Student: A phenylalanine on one strand of the target, a BrnT family toxin, faces both helices of a 64-residue minibinder.

The target sequence is: MTGLRGKRWYFFVWDDDNEFHLSEHGVRFWEAEEVFFNPYVITPNKKKHGPNRYRIDGKTNGGRRLRLIFEDLGSSTARIITGWDL

The starting binder is: MDAEELIEILQLMLKRYIKKFKEFKKKVKKATDSKERKKYLKRIKRNAISIIHSIKRLIALLLN

The two are predicted to dock like this:
Amino acid sequence: MTGLRGKRWYFFVWDDDNEFHLSEHGVRFWEAEEVFFNPYVITPNKKKHGPNRYRIDGKTNGGRRLRLIFEDLGSSTARIITGWDL
Amino acid sequence: MDAEELIEILQLMLKRYIKKFKEFKKKVKKATDSKERKKYLKRIKRNAISIIHSIKRLIALLLN
């Protein structure tokens, strides 16, 4: 399924698990969000982790380069699962 | 993105936010100690800040 063509994510859901996983790599929640509002490249997350998980490579507003794994929740909403510096 | 598209996005976001806020309020009420209450209040705050950031970012896209 080619499911991401033209999609944008503007809203994000935060819980204890995802914010914690980002913090383990020194990534603040707003930095991860910024990636979705700057140029990025998305690829499907390989392996059988579900059809809604994707990998996004991009930059924060400060120029920090990140790779994030996120879940598409529909309605322009994502759940960022984890991420780290490239 | 035009204004009509933004209104639709905001309507869907508000619906999701209201549902999430109600869930967190229930957890705050059920919390048995101060530490647990602060945890769920922090979660409410985090999601509220995220929504505010997203709205600011969407407005910036419209102005550019």
């Amino acid at each position: 399924m080619t499911g991401l063509r033209g999609k944008r994510w503007y809203f994000f859901v935060w819980d204890d698990d995802n914010e914690f996983h980002l913090s383990e790599h020194g990534v603040r929640f707003w930095e991860a969000e910024e990636v979705f509002f700057n140029p990025y490249v998305i690829t499907p997350n390989k392996k059988k982790h579900g059809p809604n998980r994707y990998r996004i490579d991009g930059k924060t507003n400060g120029g920090r380069r990140l790779r994030l794994i996120f879940e598409d929740l529909g309605s322009s909403t994502a759940r960022i699962i984890t991420g780290w510096d490239l | 993105m035009d204004a009509e598209e933004l209104i639709e996005i905001l309507q869907l976001m508000l619906k999701r936010y209201i549902k999430k806020f109600k869930e967190f309020k229930k957890k705050v009420k059920k919390a048995t100690d101060s530490k647990e209450r602060k945890k769920y209040l922090k979660r409410i705050k985090r999601n509220a800040i995220s929504i505010i950031h997203s709205i600011k970012r969407l407005i910036a896209l419209l102005l550019n």

How do they meet?

Tutor: That residue, target F11, touches binder I9 and M13 on helix 1, and S54 and L58 on helix 2. Helix 2 also offers positive charges to target D16, E19 and E33. These structures are predicted, and every effect comes from a computed assessment of the interface, not a measurement.

Student: In a phrase, what do the binder changes I9T and R57Q do to binding?

Tutor: A large predicted decline. The smaller T9 keeps target Y10 but loses F11, Q57 gives up the salt bridge to target E33, and the binder shifts. Either loss could matter. The starting design remains our reference.

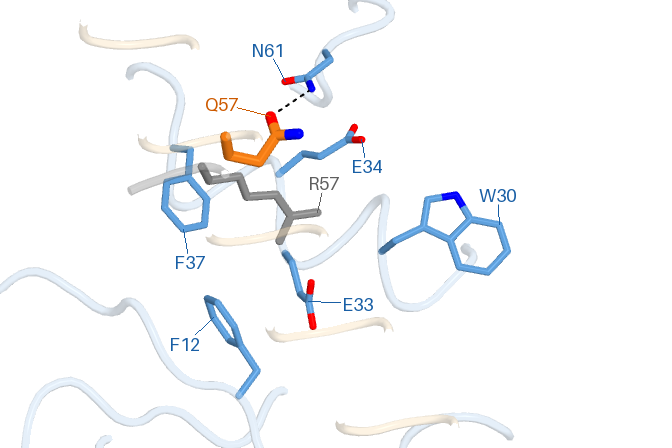
R57Q near target E33, F37 and N61, with the old side chain gray, the new one orange and target residues blue. The close-ups each come from a single predicted structure, whose polar contacts are dashed; only those that persist from model to model count as bonds in the text.

Student: Does the mutant with N47D and R57Q bind less or more avidly than the reference?

Tutor: About equally, by prediction, so the reference stays. On helix 2, D47 loses a hydrogen bond to the target W14 backbone, and Q57 again trades target E33 for N61. Tolerance of R57Q here suggests that I9T is the costlier change in the previous mutant.

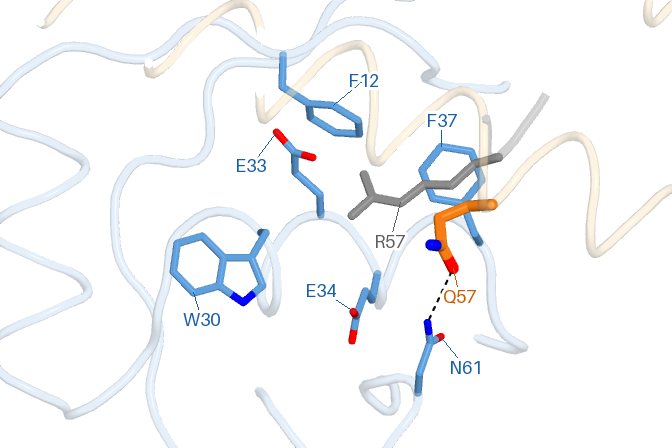
R57Q beside target W30, E33, F37 and N61.

Student: Do I9W and N47I favor or disfavor binding?

Tutor: They are predicted to disfavor it. W9 lies against target Y10 and F37 and leaves F11, while I47 loses target W14. The binder shifts, perhaps because tryptophan is too bulky for the place isoleucine fills.

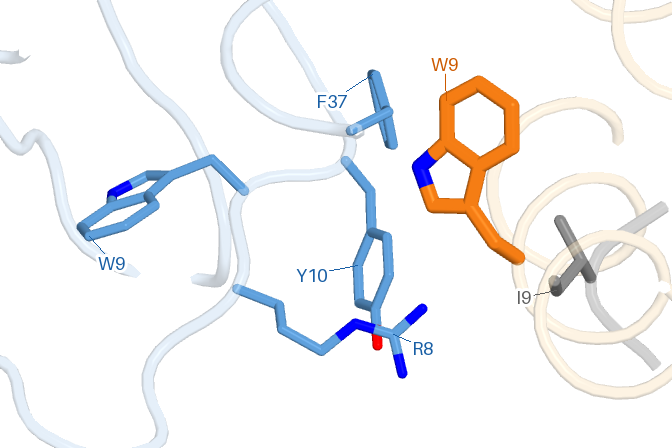
I9W near target Y10 and F37, with the old binder laid onto the new pose.

Student: What is the expected outcome of M13E with N47H?

Tutor: Likely impaired relative to the reference. Binder E13 still touches target F11 and adds a hydrogen bond to T77, but H47 lets go of target W14. Stripping water from a carboxylate beside an aromatic ring may cost more than the new bond repays.

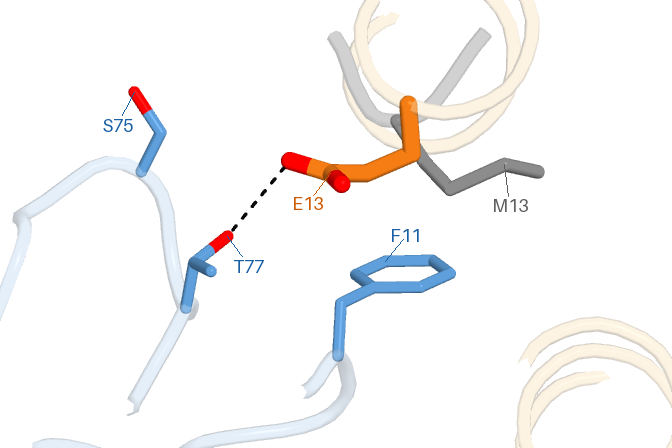
M13E beside target F11, S75 and T77.

Student: Are K42R and I51F worth making?

Tutor: Probably, yes; a gain in binding is predicted. Neither helix 2 position has a lasting contact beforehand. Now R42 forms a salt bridge with target D16, and both F51 and I55 rest against target F11. Arginine's reach and a broader hydrophobic surface could each help. This mutant becomes the reference.

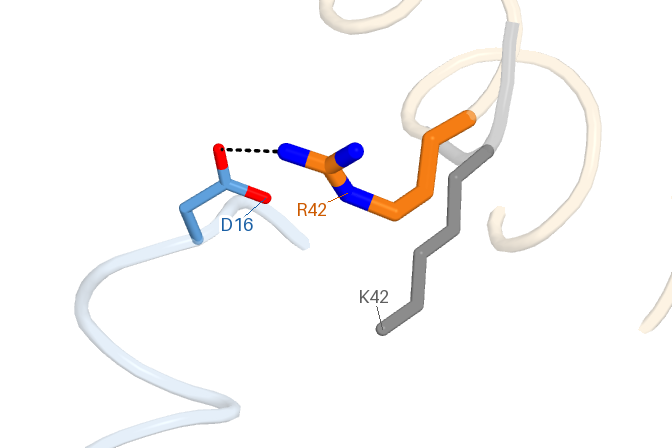
K42R beside target D16.

Student: Will M13L and S54D let the binder engage more strongly?

Tutor: No, about as strongly in the model, so neither is kept. L13 preserves the contact with target F11. D54 moves its hydrogen bond from the target's Y10 backbone to that of F12, but sits near the like charge of E33. The binder shifts, and gains and losses may cancel.

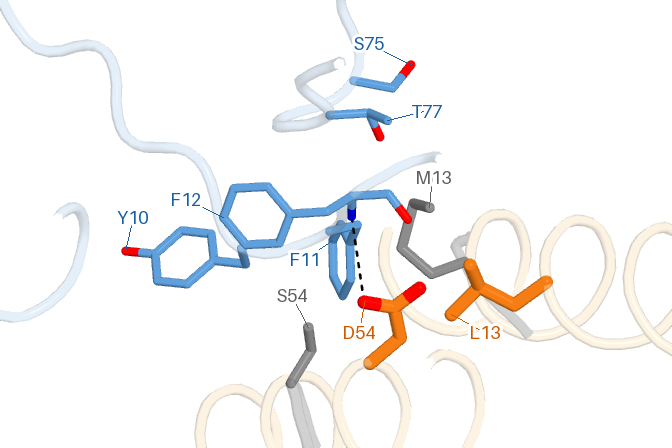
S54D and M13L near target Y10, F11 and F12.

Student: Sum up the consequence of K39V with R46V.

Tutor: A predicted decline. Both lie on helix 2, where K39 only grazes target D16. V46 still touches target W14, E19 and F29, but cannot form arginine's salt bridge to E19. That charge is a plausible cause, though the R42 and F51 contacts also disappear.

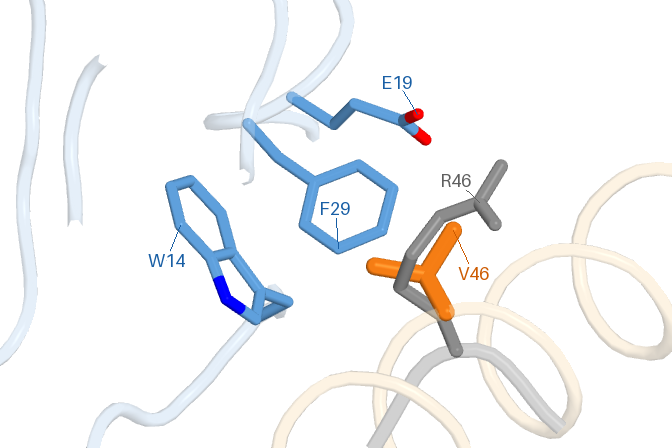
R46V against target W14, E19 and F29.

Student: Is binding less or more avid with R43Y and I55Y?

Tutor: Less avid, according to the prediction. Y43 gains contact with target D15 and D16, including a backbone hydrogen bond, where arginine hardly engages. However, Y55 loses isoleucine's contact with target F11, which may outweigh that gain.

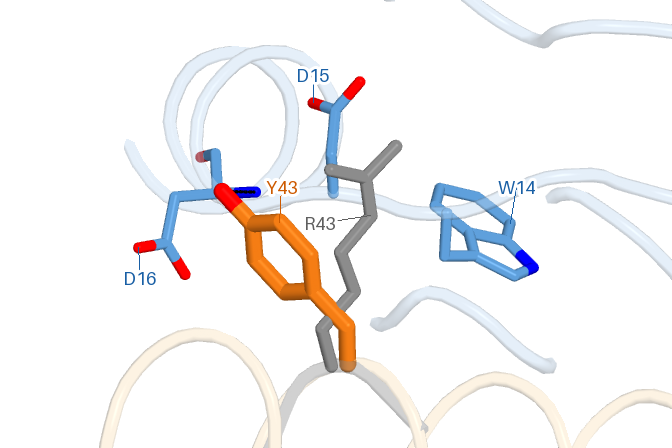
R43Y near target W14, D15 and D16.

Student: Comment on whether R46A with S54M favors binding.

Tutor: The pair strongly disfavors predicted binding. The binder cannot be placed reliably, so there are no new contacts to interpret. Alanine cannot bridge to target E19, and methionine lacks the small hydroxyl that bonds to the target Y10 backbone. Either might be responsible.

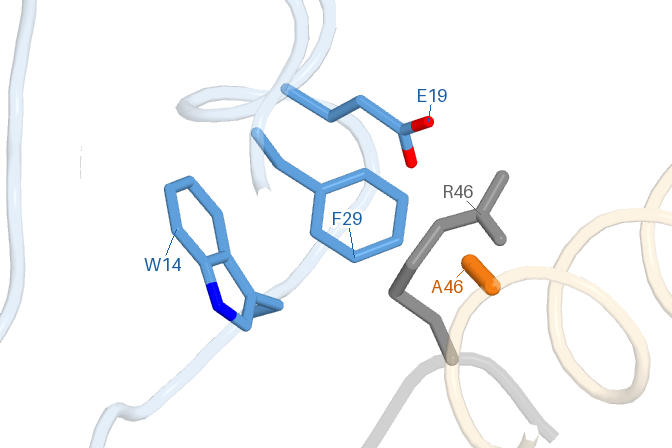
R46A with target W14, E19 and F29.

Student: What should I expect from M13K with I55V?

Tutor: Binding likely comparable to the reference, which stays. K13 keeps target F11, probably through its long carbon chain, and bonds to the Y10 backbone. That may offset V55 and F51 losing target F11 as the binder shifts.

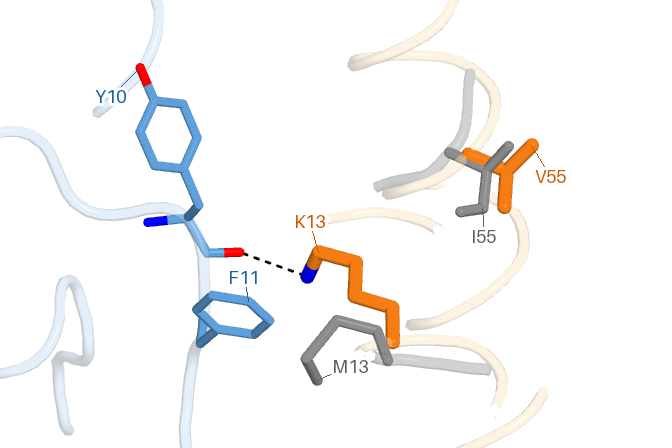
M13K and I55V near target Y10 and F11, with the old binder laid onto the new pose.

Student: How about R16K and L58M? Worth it?

Tutor: Not for binding; no difference is expected, and neither is kept. On helix 1, K16 moves a hydrogen bond from target T77 to S75. M58 covers target Y10 and F11 as leucine does. Both changes conserve the side chain's character.

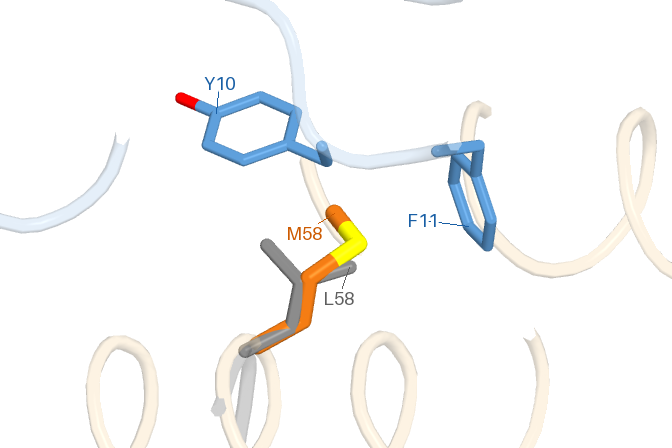
L58M against target Y10 and F11.

Student: Will R42I and R57L strengthen the binder's hold?

Tutor: No, the predicted hold is far weaker, with no dependable placement. Hydrophobic side chains replace the partners of target D16 and E33. Other mutants tolerate losing one of these salt bridges, so the trouble may be losing both, or putting nonpolar groups beside acids.

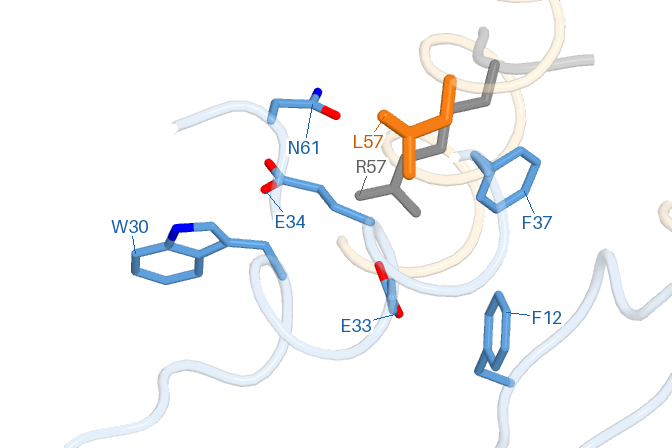
R57L with target W30, E33 and F37.

Student: Briefly, what follows from M13A and R16V?

Tutor: A predicted improvement. A13 still touches target F11, while V16 gives up the hydrogen bond to target T77. Binder L10 and Y17 now reach target F11, and Y17 bonds to the F12 backbone. Smaller side chains may let helix 1 settle closer, although the R42 salt bridge lapses. This is the new reference.

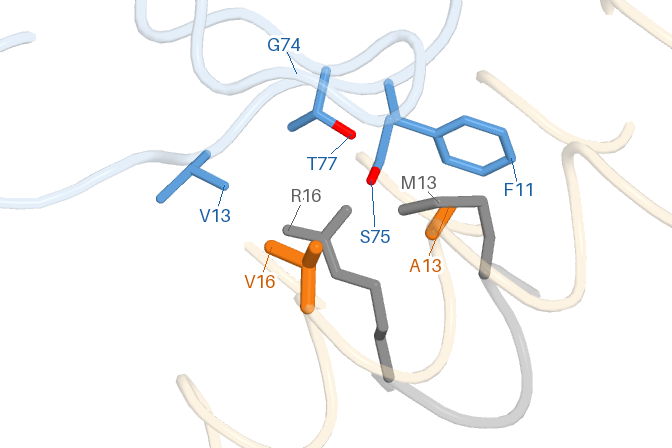
M13A and R16V near target F11, V13, S75 and T77.

Student: Does adding I49F and L61M make binding less or more avid?

Tutor: Neither, as modelled, so the reference stands. On helix 2, F49 meets target F29 just as isoleucine does, and M61 keeps target F37 while adding Y10. Binder H53 loses its contact with F29. These positions seem to accept more than one hydrophobic shape.

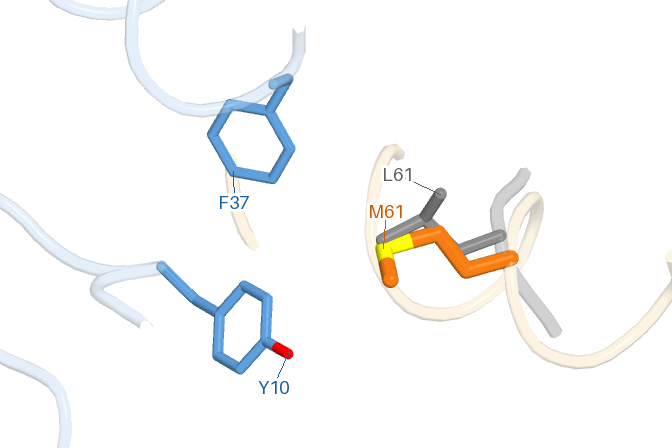
L61M beside target Y10 and F37.

Student: Do F24I and L58Q work for or against binding?

Tutor: Heavily against, in the prediction. On helix 1, I24 loses only a glancing contact with target W14. Q58 keeps target Y10 but loses F11. Since methionine is tolerated at 58, a polar amide beside these rings is a reasonable suspect, though F24I could also disturb the binder's fold.

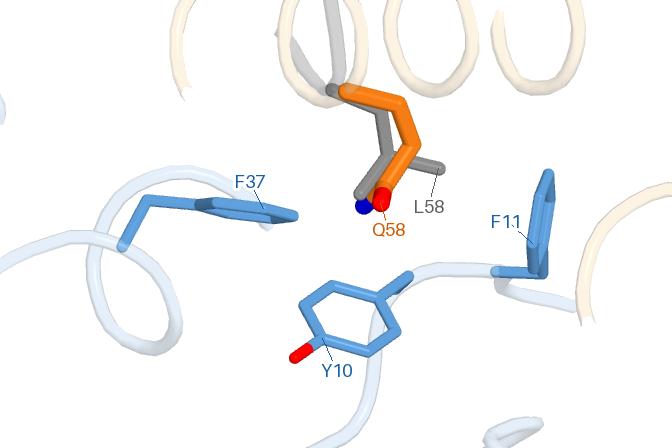
L58Q near target Y10, F11 and F37.

Student: How should I9M with A13E compare with the reference?

Tutor: Binding is expected to be impaired. Both positions keep their contacts, but binder L10 and Y17 lose target F11, and the Y17 backbone bond goes too. Glutamate may undo the close fit that alanine allows. It appears at 13 in two declining mutants, though never alone.

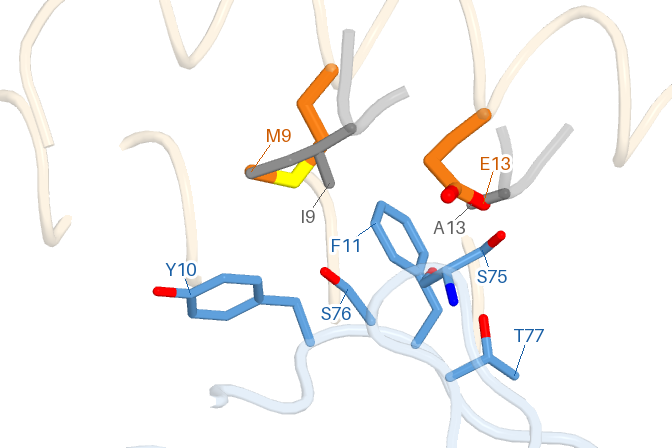
I9M and A13E near target Y10, F11 and T77.

Student: Would L12E and R43Q be worthwhile?

Tutor: Probably, yes; binding is predicted to rise, and both are kept. On helix 1, E12 touches target S75 as leucine does. Q43 lies against target D15 and D16, where arginine only brushes D16, and the R42 salt bridge returns, although I55 leaves target F11. Glutamine may ease competition between neighboring arginines, but neither change is tested alone.

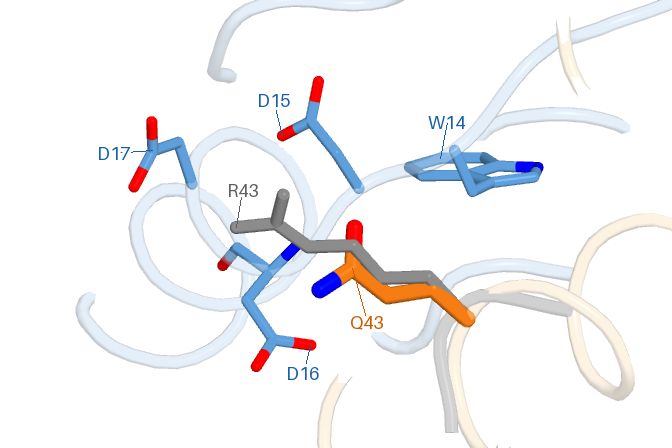
R43Q beside target W14, D15 and D16.

Student: Which design is best overall?

Tutor: The one carrying L12E, M13A, R16V, K42R, R43Q and I51F. It is predicted to bind far better than the start, with a confidently modelled interface.

Its sequence is: MDAEELIEILQEALKVYIKKFKEFKKKVKKATDSKERKKYLRQIKRNAISFIHSIKRLIALLLN

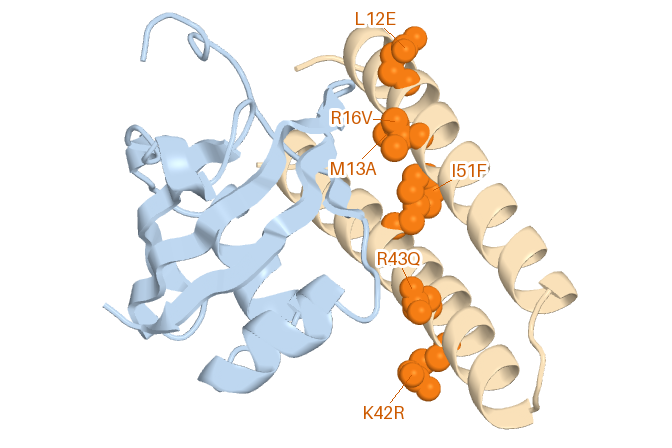
The final complex, with the target pale blue, the binder pale orange and side chains that differ from the start as orange spheres.

Student: What does this target want from a binder?

Tutor: The predictions favor hydrophobic cover for target F11 and Y10, supplied by binder I9 and L58, with L10, Y17 and F51 also around F11. They favor the small pair A13 and V16 on helix 1.

Along helix 2, they favor arginines at 42, 46 and 57 facing target D16, E19 and E33, with neutral Q43 alongside, though glutamine at 57 can be tolerated. Small polar S50 and S54 bond to the target backbone, and hydrophobic residues at 49 and 61 cover target F29 and F37.

Because the changes come in pairs, the warnings are inferences. Avoid threonine or tryptophan at binder position 9, glutamate at 13, tyrosine at 55 and glutamine at 58, and avoid replacing the arginines that pair with the target's acids with nonpolar side chains.